Researcher: The target is the fibrillarin-like rRNA/tRNA 2'-O-methyltransferase of Methanosarcina mazei: MPEIRQLSEGIFEVTKDKKQLSTLNLDPGKVVYGEKLISVEGDEYRTWDPRRSKLGAMVLKKFDIPLKRNSKVLYLGAASGTTVSHVSDIVSEGAVYSVEFAPRSMRDFIGLASRRKNIFPILADAGKPDSYAHIVEPVDVIFQDVAQPNQAEIAARNAVRFLKKDGYLLLSIKARSIDTAASPKEIFKEEVKKLEQAFEPGFEVLTARELMPYHEDHLGVMARLKK

The starting minibinder is: HKTQAEKDKEHEEVFAQLREAFEEFFEYVAKKKGGKPDDLTEDILQEFVDQYQDRLFRLTENLIKIVL

Predicted complex (target, then binder):
């Protein structure tokens, strides 16, 4: 019998042959990106690959992920939906407002959203939150994984509009999206500074850790709005 | 007072309309540019915004009303 250890609400470590990060499948019998399904006493777990998911990497890097079963989440940069599908599992009684504009992933993402009632697709530019402001309610968590270089500005624009006062920003910073020449450490230092100095009130950075070995030249950041 | 079965049918019908709108746009791009839909340029993305985004947003608003 596989061993199950709950790491936080909706996030599990399942040990069959080895320890694997997992979530409870909201769509039993179906996979999203070729992950494994593990059945344990009537529950179905989906393995969560940290090399395919920045949020999965952040869990393994010991971020205190602030997702609850009833959380409302704004997800910026949903791509084909790999990470969104695990967030959907976690916030089974909440909602995932999922913003994506890249067309090559849209068919898979729409397919995912059609099977998971807590995912709401928003086909838009995350840098222009005014365009979807009437769709999204105040949220508990914003997760940002966008390719644009102005990541702190995008985070600020969305947080001002949608993030609850006691809510959290989770951000994945890809150094190559910002600058191809400067060292990643210098880029990360400047991006954290930009977050802290974003428009009034700015962000308080709670945790910043590189996502090695899962994602090279990436920094995971957890933050909240300054009081 | 809608049943869960009625909500599920409405949800499915909204997604059919979303898929249809999206496939309509991709066929337009393929005919006009002779290219693959996956390789959109900025002018094609602006065309998407101008012609389709409001319709797609209204469909997502309908999903929210059905589910929440």
């Amino acid at each position: 019998m596989p061993e199950i250890r709950q790491l936080s609400e909706g996030i599990f470590e399942v040990t069959k042959d080895k320890k694997q990060l997992s979530t409870l499948n909201l769509d039993p019998g179906k996979v999203v990106y070729g992950e494994k399904l593990i059945s344990v006493e009537g529950d179905e777990y989906r393995t969560w690959d940290p090399r395919r998911s920045k949020l999965g990497a952040m869990v393994l890097k010991k971020f205190d992920i602030p997702l609850k079963r009833n959380s409302k989440v704004l997800y910026l940069g949903a791509a084909s939906g790999t990470t969104v599908s695990h967030v959907s599992d976690i916030v089974s009684e909440g909602a995932v407002y999922s913003v994506e504009f890249a067309p090559r992933s849209m068919r898979d993402f729409i397919g995912l959203a059609s099977r998971r009632k807590n995912i709401f697709p928003i086909l838009a530019d995350a840098g222009k939150p005014d365009s979807y402001a009437h769709i999204v309610e105040p949220v508990d968590v914003i997760f940002q994984d966008v390719a644009q270089p102005n990541q702190a500005e995008i985070a600020a624009r969305n947080a001002v509009r949608f993030l609850k006062k006691d809510g959290y920003l989770l951000l994945s910073i890809k150094a190559r999206s910002i600058d191809t020449a400067a060292s990643p450490k210098e880029i990360f230092k400047e991006e954290v500074k930009k977050l802290e100095q974003a428009f009034e009130p700015g962000f308080e950075v709670l945790t910043a850790r590189e996502l090695m070995p899962y994602h090279e030249d990436h920094l995971g950041v957890m933050a909240r709005l300054k009081k | 007072h809608k049943t869960q079965a009625e909500k599920d049918k409405e949800h499915e019908e909204v997604f059919a309309q979303l898929r249809e709108a999206f496939e309509e746009f991709f066929e337009y791009v393929a005919k006009k540019k002779g290219g693959k839909p996956d390789d959109l340029t900025e002018d094609i993305l602006q065309e998407f915004v101008d012609q389709y985004q409001d319709r797609l947003f209204r469909l997502t608003e309908n999903l929210i009303k059905i589910v929440l």

Where do they meet?

Modeller: Two binder helices cover a largely hydrophobic target patch that includes Pro103, Met106, Ile110, Phe120, Pro121 and Leu123, bordered by Arg104, Arg107 and Lys117. Here, residues numbered up to 68 are the binder's, and higher ones the target's. All structures and outcomes are computed, with no experimental confirmation.

Researcher: The first step is Phe15Met/Leu18Phe/Glu42Asn. Phe15 lies against Ile110, Ala113, Ser114 and Pro121, Leu18 grazes Pro121, and Glu42 has no lasting contact. What happens?

Modeller: It is a slight predicted gain and becomes the working design. Met15 gives up Pro121, while Phe18 settles against Ile110 and Pro121. The ring may fill that hydrophobic space better than leucine, though no swap is isolated.

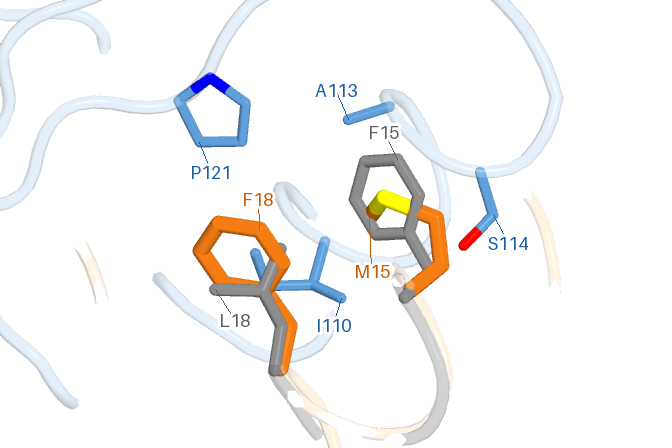
Phe15Met/Leu18Phe near Ile110, Ala113, Ser114 and Pro121, with old side chains gray, new ones orange and target residues blue. The close-ups each come from a single predicted structure, whose polar contacts are dashed; only those that persist from model to model count as bonds in the text.

Researcher: And Phe22Met/Phe57Asp/Arg58Ser/Leu63Ile? Phe22 meets Pro103, Met106 and Ile110, Phe57 covers a patch including Ile122, His134 and Ile135, Leu63 touches Phe120, and Arg58 is free.

Modeller: That scores far below the working design, with no reliable placement on the target. Changing three packing residues together may remove too much support, but the blame cannot be divided.

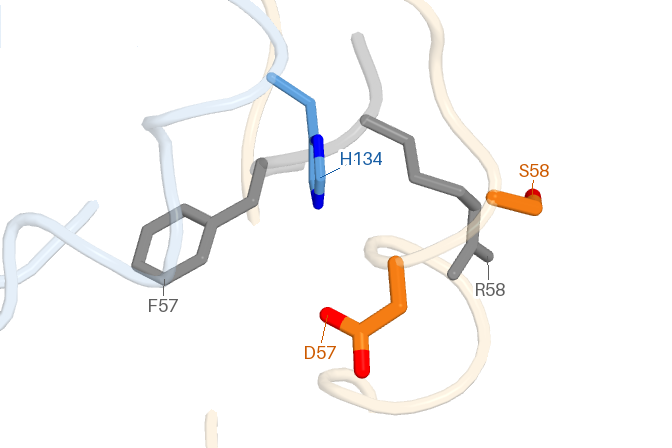
Phe57Asp/Arg58Ser near target His134, with the old binder laid onto the new pose.

Researcher: What about Ala16Lys/Phe25Leu/Asn62Glu? Only Phe25 holds a contact, with Pro103.

Modeller: It is predicted to be harmless, but is not kept. Leu25 only brushes Pro103, and the others stay off the target, suggesting this ring is dispensable.

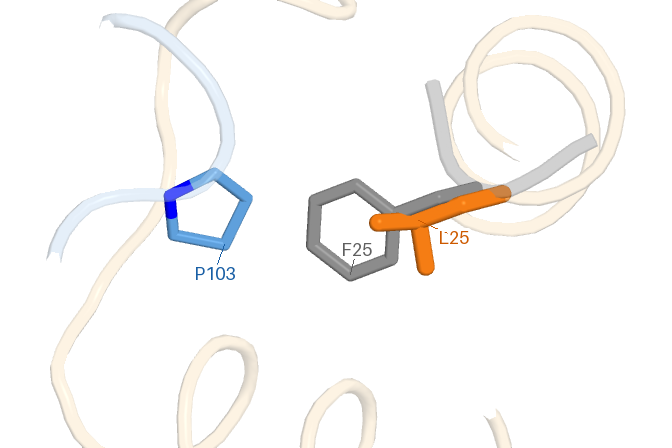
Phe25Leu beside target Pro103.

Researcher: Next is Met15Thr/Phe22Trp/Leu40Tyr/Glu61Asn. Met15 touches Ile110, Ala113 and Ser114, Phe22 and Leu40 share Pro103, and Glu61 skims His134 and Ile135.

Modeller: A slight predicted loss follows. Trp22 reaches further, to Arg107 and Leu123, and Tyr40's backbone hydrogen-bonds to Arg104, but Thr15 retains only Ser114. Short, polar threonine may give up more than the others add.

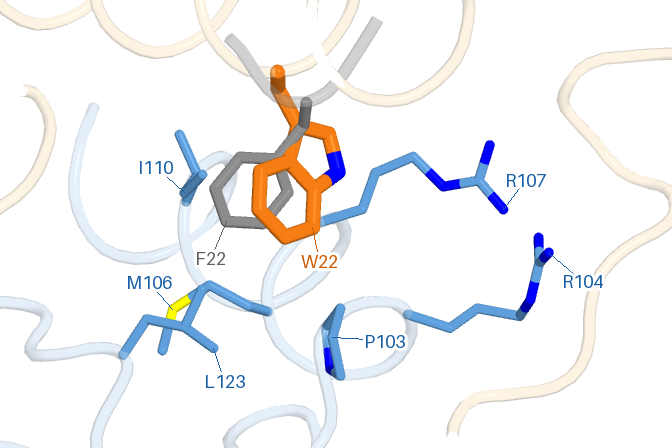
Phe22Trp among target Pro103, Met106, Arg107, Ile110 and Leu123.

Researcher: How does His11Tyr/Phe18Leu/Asp38Tyr/Thr60Ile fare? His11 rests on Ser114 and Lys117, Phe18 on Ile110 and Pro121, and Asp38 grazes Arg104. Thr60 touches Phe120 and hydrogen-bonds to Pro121's backbone.

Modeller: It is predicted to weaken binding greatly, leaving no trustworthy pose. Isoleucine lacks the hydroxyl that probably makes Thr60's bond, and leucine offers less surface at 18. Either could contribute.

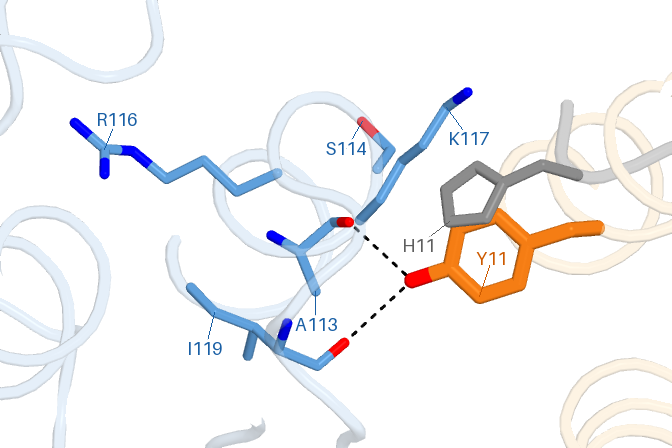
His11Tyr near target Ser114, Arg116 and Lys117.

Researcher: Consider Val49Phe/Glu61Ile/Val67Tyr. Val49 meets Phe101, Glu61 skims His134 and Ile135, and Val67 lies on Lys117 and Phe120.

Modeller: It scores about level, so the working design stays. Phe49 adds Leu123 and Ala124, Ile61 leans on Ile135, and Tyr67 keeps the same partners. Extra bulk here apparently buys little.

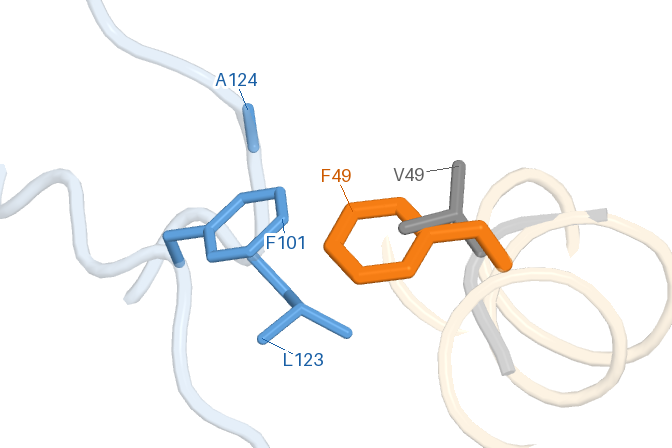
Val49Phe with target Phe101, Leu123 and Ala124.

Researcher: And Val49Ile/Leu56Tyr/Glu61His? Val49 and Glu61 start as before, and Leu56 sits against Leu123.

Modeller: This is predicted to be harmful. Ile49 and Tyr56 keep their partners, His61 has none, and nearby Phe57 loses Ile122. Tyrosine might crowd the helix against the target's strand, but the contacts give no clear explanation.

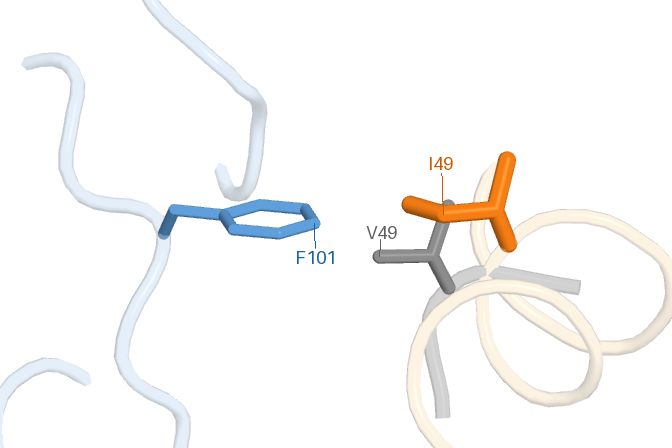
Val49Ile beside target Phe101.

Researcher: What of Arg19Lys/Phe25Leu/Phe57Asp? Arg19 hydrogen-bonds to Ser114, Phe25 touches Pro103, and Phe57 covers Ile122, Ala124, Ser131, His134 and Ile135.

Modeller: The step is predicted to strengthen binding and becomes the working design. Asp57 hydrogen-bonds to His134 and still touches Ile135, while Lys19 merely brushes Ile110 and Leu25 leaves the interface. In the binder's loop, Asp38 gains a salt bridge to Arg107. A polar partner may suit His134 better than a ring, though the credit is shared.

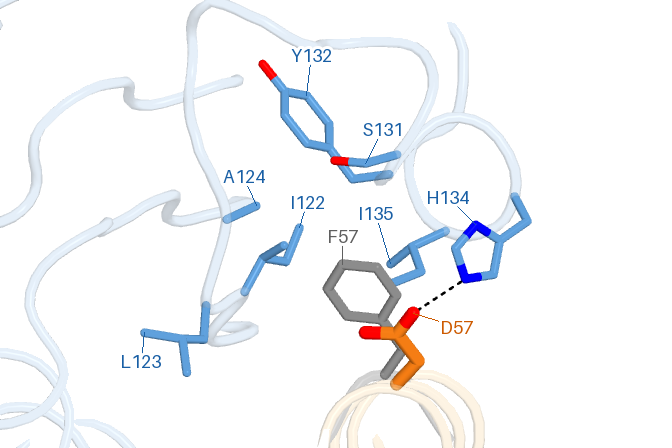
Phe57Asp near target Ile122, Ser131, His134 and Ile135.

Researcher: Now take His11Trp/Asn42Ile/Ile64Leu. His11 meets Ser114 and Lys117, and Ile64 meets Tyr97 and Phe120. Asn42 now lies along Ala102, Pro103 and Arg104, hydrogen-bonding to Arg104's backbone.

Modeller: It scores below the working design. Trp11 reaches Arg116 and Phe120, but neighbouring Met15 loses Ile110 and Ala113. Leu64 keeps its partners. Ile42 touches Phe101 and Ala102 without the hydrogen bond, so a nonpolar side chain probably suits that spot less.

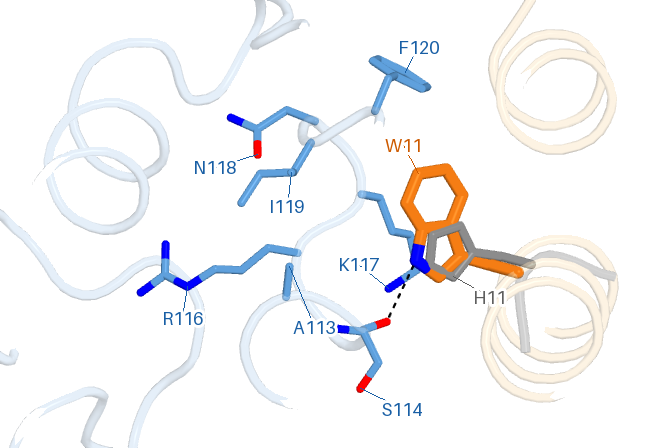
His11Trp among target Ser114, Arg116, Lys117 and Phe120.

Researcher: What does Met15Gln/Phe18Tyr/Pro37Thr/Glu61Leu do? Met15 and Phe18 together cover Ile110, Ala113, Ser114 and Pro121. Pro37 grazes Arg104, and Glu61 grazes His134 and Ile135.

Modeller: The predicted loss is large, and no dependable pose emerges. A polar amide at 15 may sit badly in the hydrophobic patch, echoing threonine there, but that is only an inference.

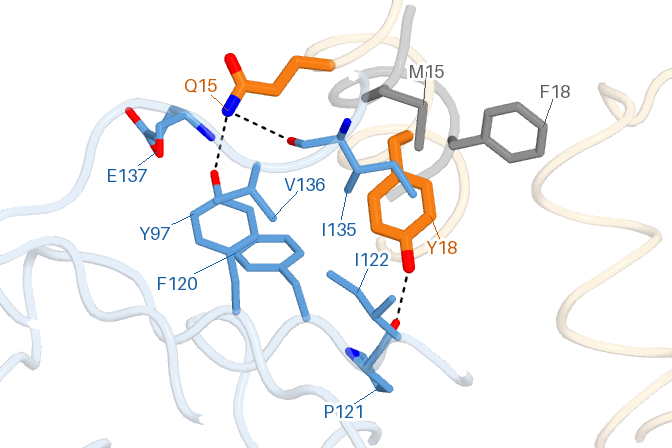
Met15Gln/Phe18Tyr near target Tyr97, Phe120, Pro121 and Ile135, with the old binder laid onto the new pose.

Researcher: And Glu12Asp/Phe22Met/Glu23Asp/Pro37Glu? Phe22 contacts Pro103, Met106, Arg107, Ile110 and Leu123, Pro37 grazes Arg104, and neither glutamate has a steady partner.

Modeller: It scores slightly above the working design and replaces it. Glu37 forms a salt bridge with Arg107, which Asp38 gives up, and its backbone hydrogen-bonds to Arg104. Met22 keeps the hydrophobic partners, while the new aspartates hardly reach the target. An acid beside two arginines plausibly helps.

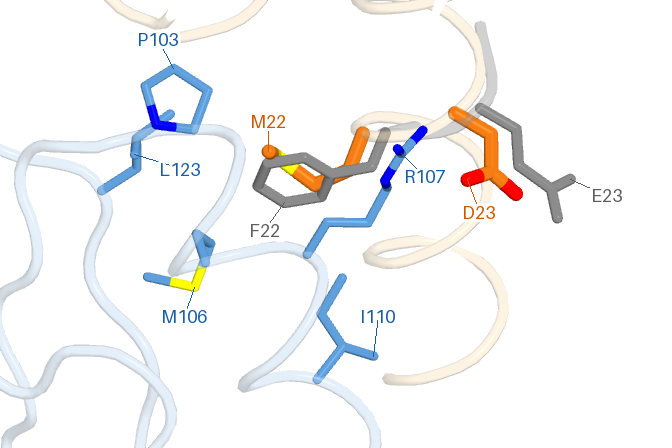
Phe22Met/Glu23Asp near target Pro103, Met106, Arg107, Ile110 and Leu123.

Researcher: Phe18Leu/Met22Phe/Asn42Glu restores starting residues. Phe18 touches Met106, Ile110 and Pro121, Met22 sits as just described, and Asn42 runs along Ala102 to Arg104. What follows?

Modeller: Binding is predicted to weaken. Leu18 holds only Ile110, Phe22 adds Arg107, and Glu42 loses Pro103 while keeping the bond to Arg104's backbone. Thinner packing at 18 and 42 is a likely cause.

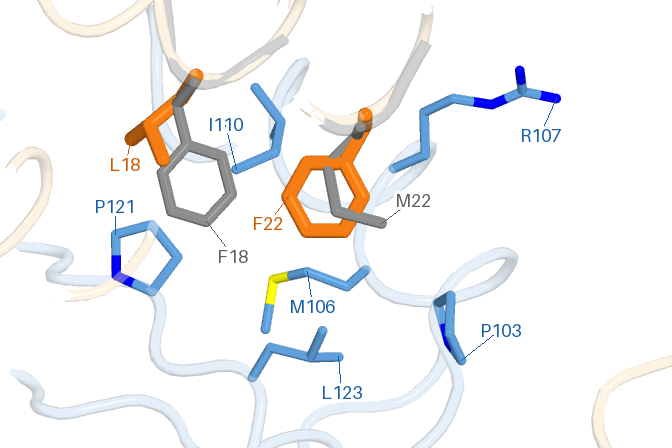
Phe18Leu/Met22Phe near target Met106, Ile110, Pro121 and Leu123.

Researcher: How about Gln4Lys/Ala16Lys/Phe18Tyr? Only Phe18 touches the target, at Met106, Ile110 and Pro121.

Modeller: Predicted binding is essentially unchanged, and the working design stays. Tyr18 keeps those partners, and neither lysine engages. Either ring seems acceptable, which points away from tyrosine alone as the cause of the large loss with Met15Gln.

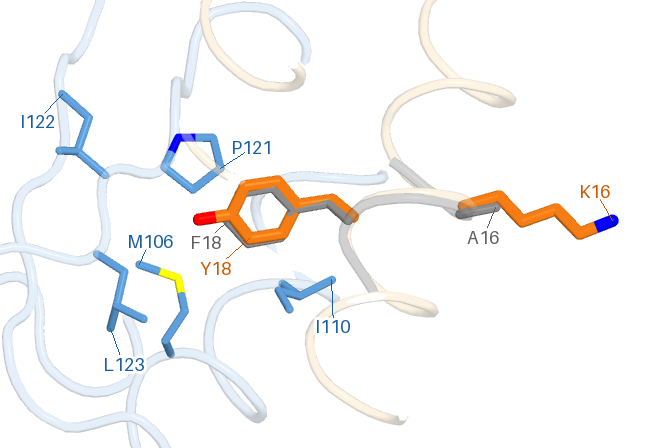
Ala16Lys/Phe18Tyr with target Met106, Ile110 and Pro121.

Researcher: And Phe26Trp/Thr60Trp/Leu63Asp? Phe26 lies on Pro103, Arg104 and Arg107. Thr60 touches Phe120 and bonds to Pro121's backbone, and Leu63 rests on both residues.

Modeller: That is predicted to be very harmful, and the binder cannot be placed with confidence. Bulk at 60 and charge at 63 probably disrupt the close fit to the hydrophobic strand, though Trp26 may contribute.

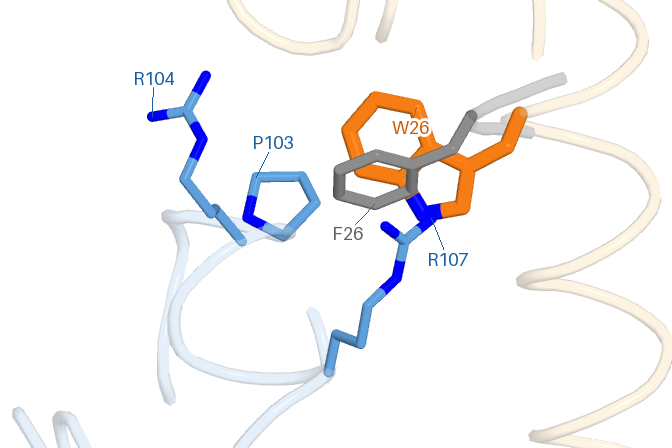
Phe26Trp beside target Pro103, Arg104 and Arg107.

Researcher: Which design comes out best?

Modeller: The one carrying Phe15Met/Leu18Phe/Glu42Asn, Arg19Lys/Phe25Leu/Phe57Asp and Glu12Asp/Phe22Met/Glu23Asp/Pro37Glu, which scores far above the start: HKTQAEKDKEHDEVMAQFKEAMDELFEYVAKKKGGKEDDLTNDILQEFVDQYQDRLDRLTENLIKIVL

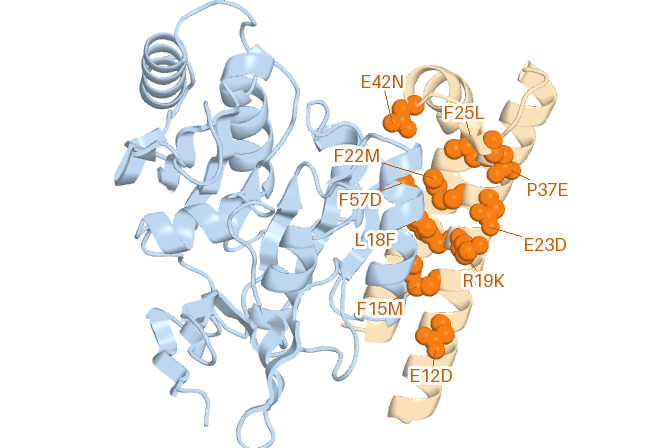
The final complex, with the target pale blue, the binder pale orange and side chains that differ from the start as orange spheres.

Researcher: What does this target want from a binder?

Modeller: The predictions favor a hydrophobic face over the target's Pro103 to Ser114 helix, with methionine at 15, an aromatic ring at 18, and methionine or phenylalanine at 22, alongside Phe26. Along the Phe120 to Leu123 strand, they favor keeping small, hydrogen-bonding Thr60 among aliphatic residues at 56, 63 and 64. At the edges they favor polar partners: Glu37 for Arg107, Asn42 for Arg104's backbone and Asp57 for His134.

They argue against polar residues at 15, leucine at 18, isoleucine at 42, larger nonpolar residues at 60 and charge at 63, while extra bulk at 49 and 67 shows no benefit. Because the swaps come in groups, these preferences are inferred and depend on context: Met22 and Asp57 appear both in a large predicted loss and in the best design.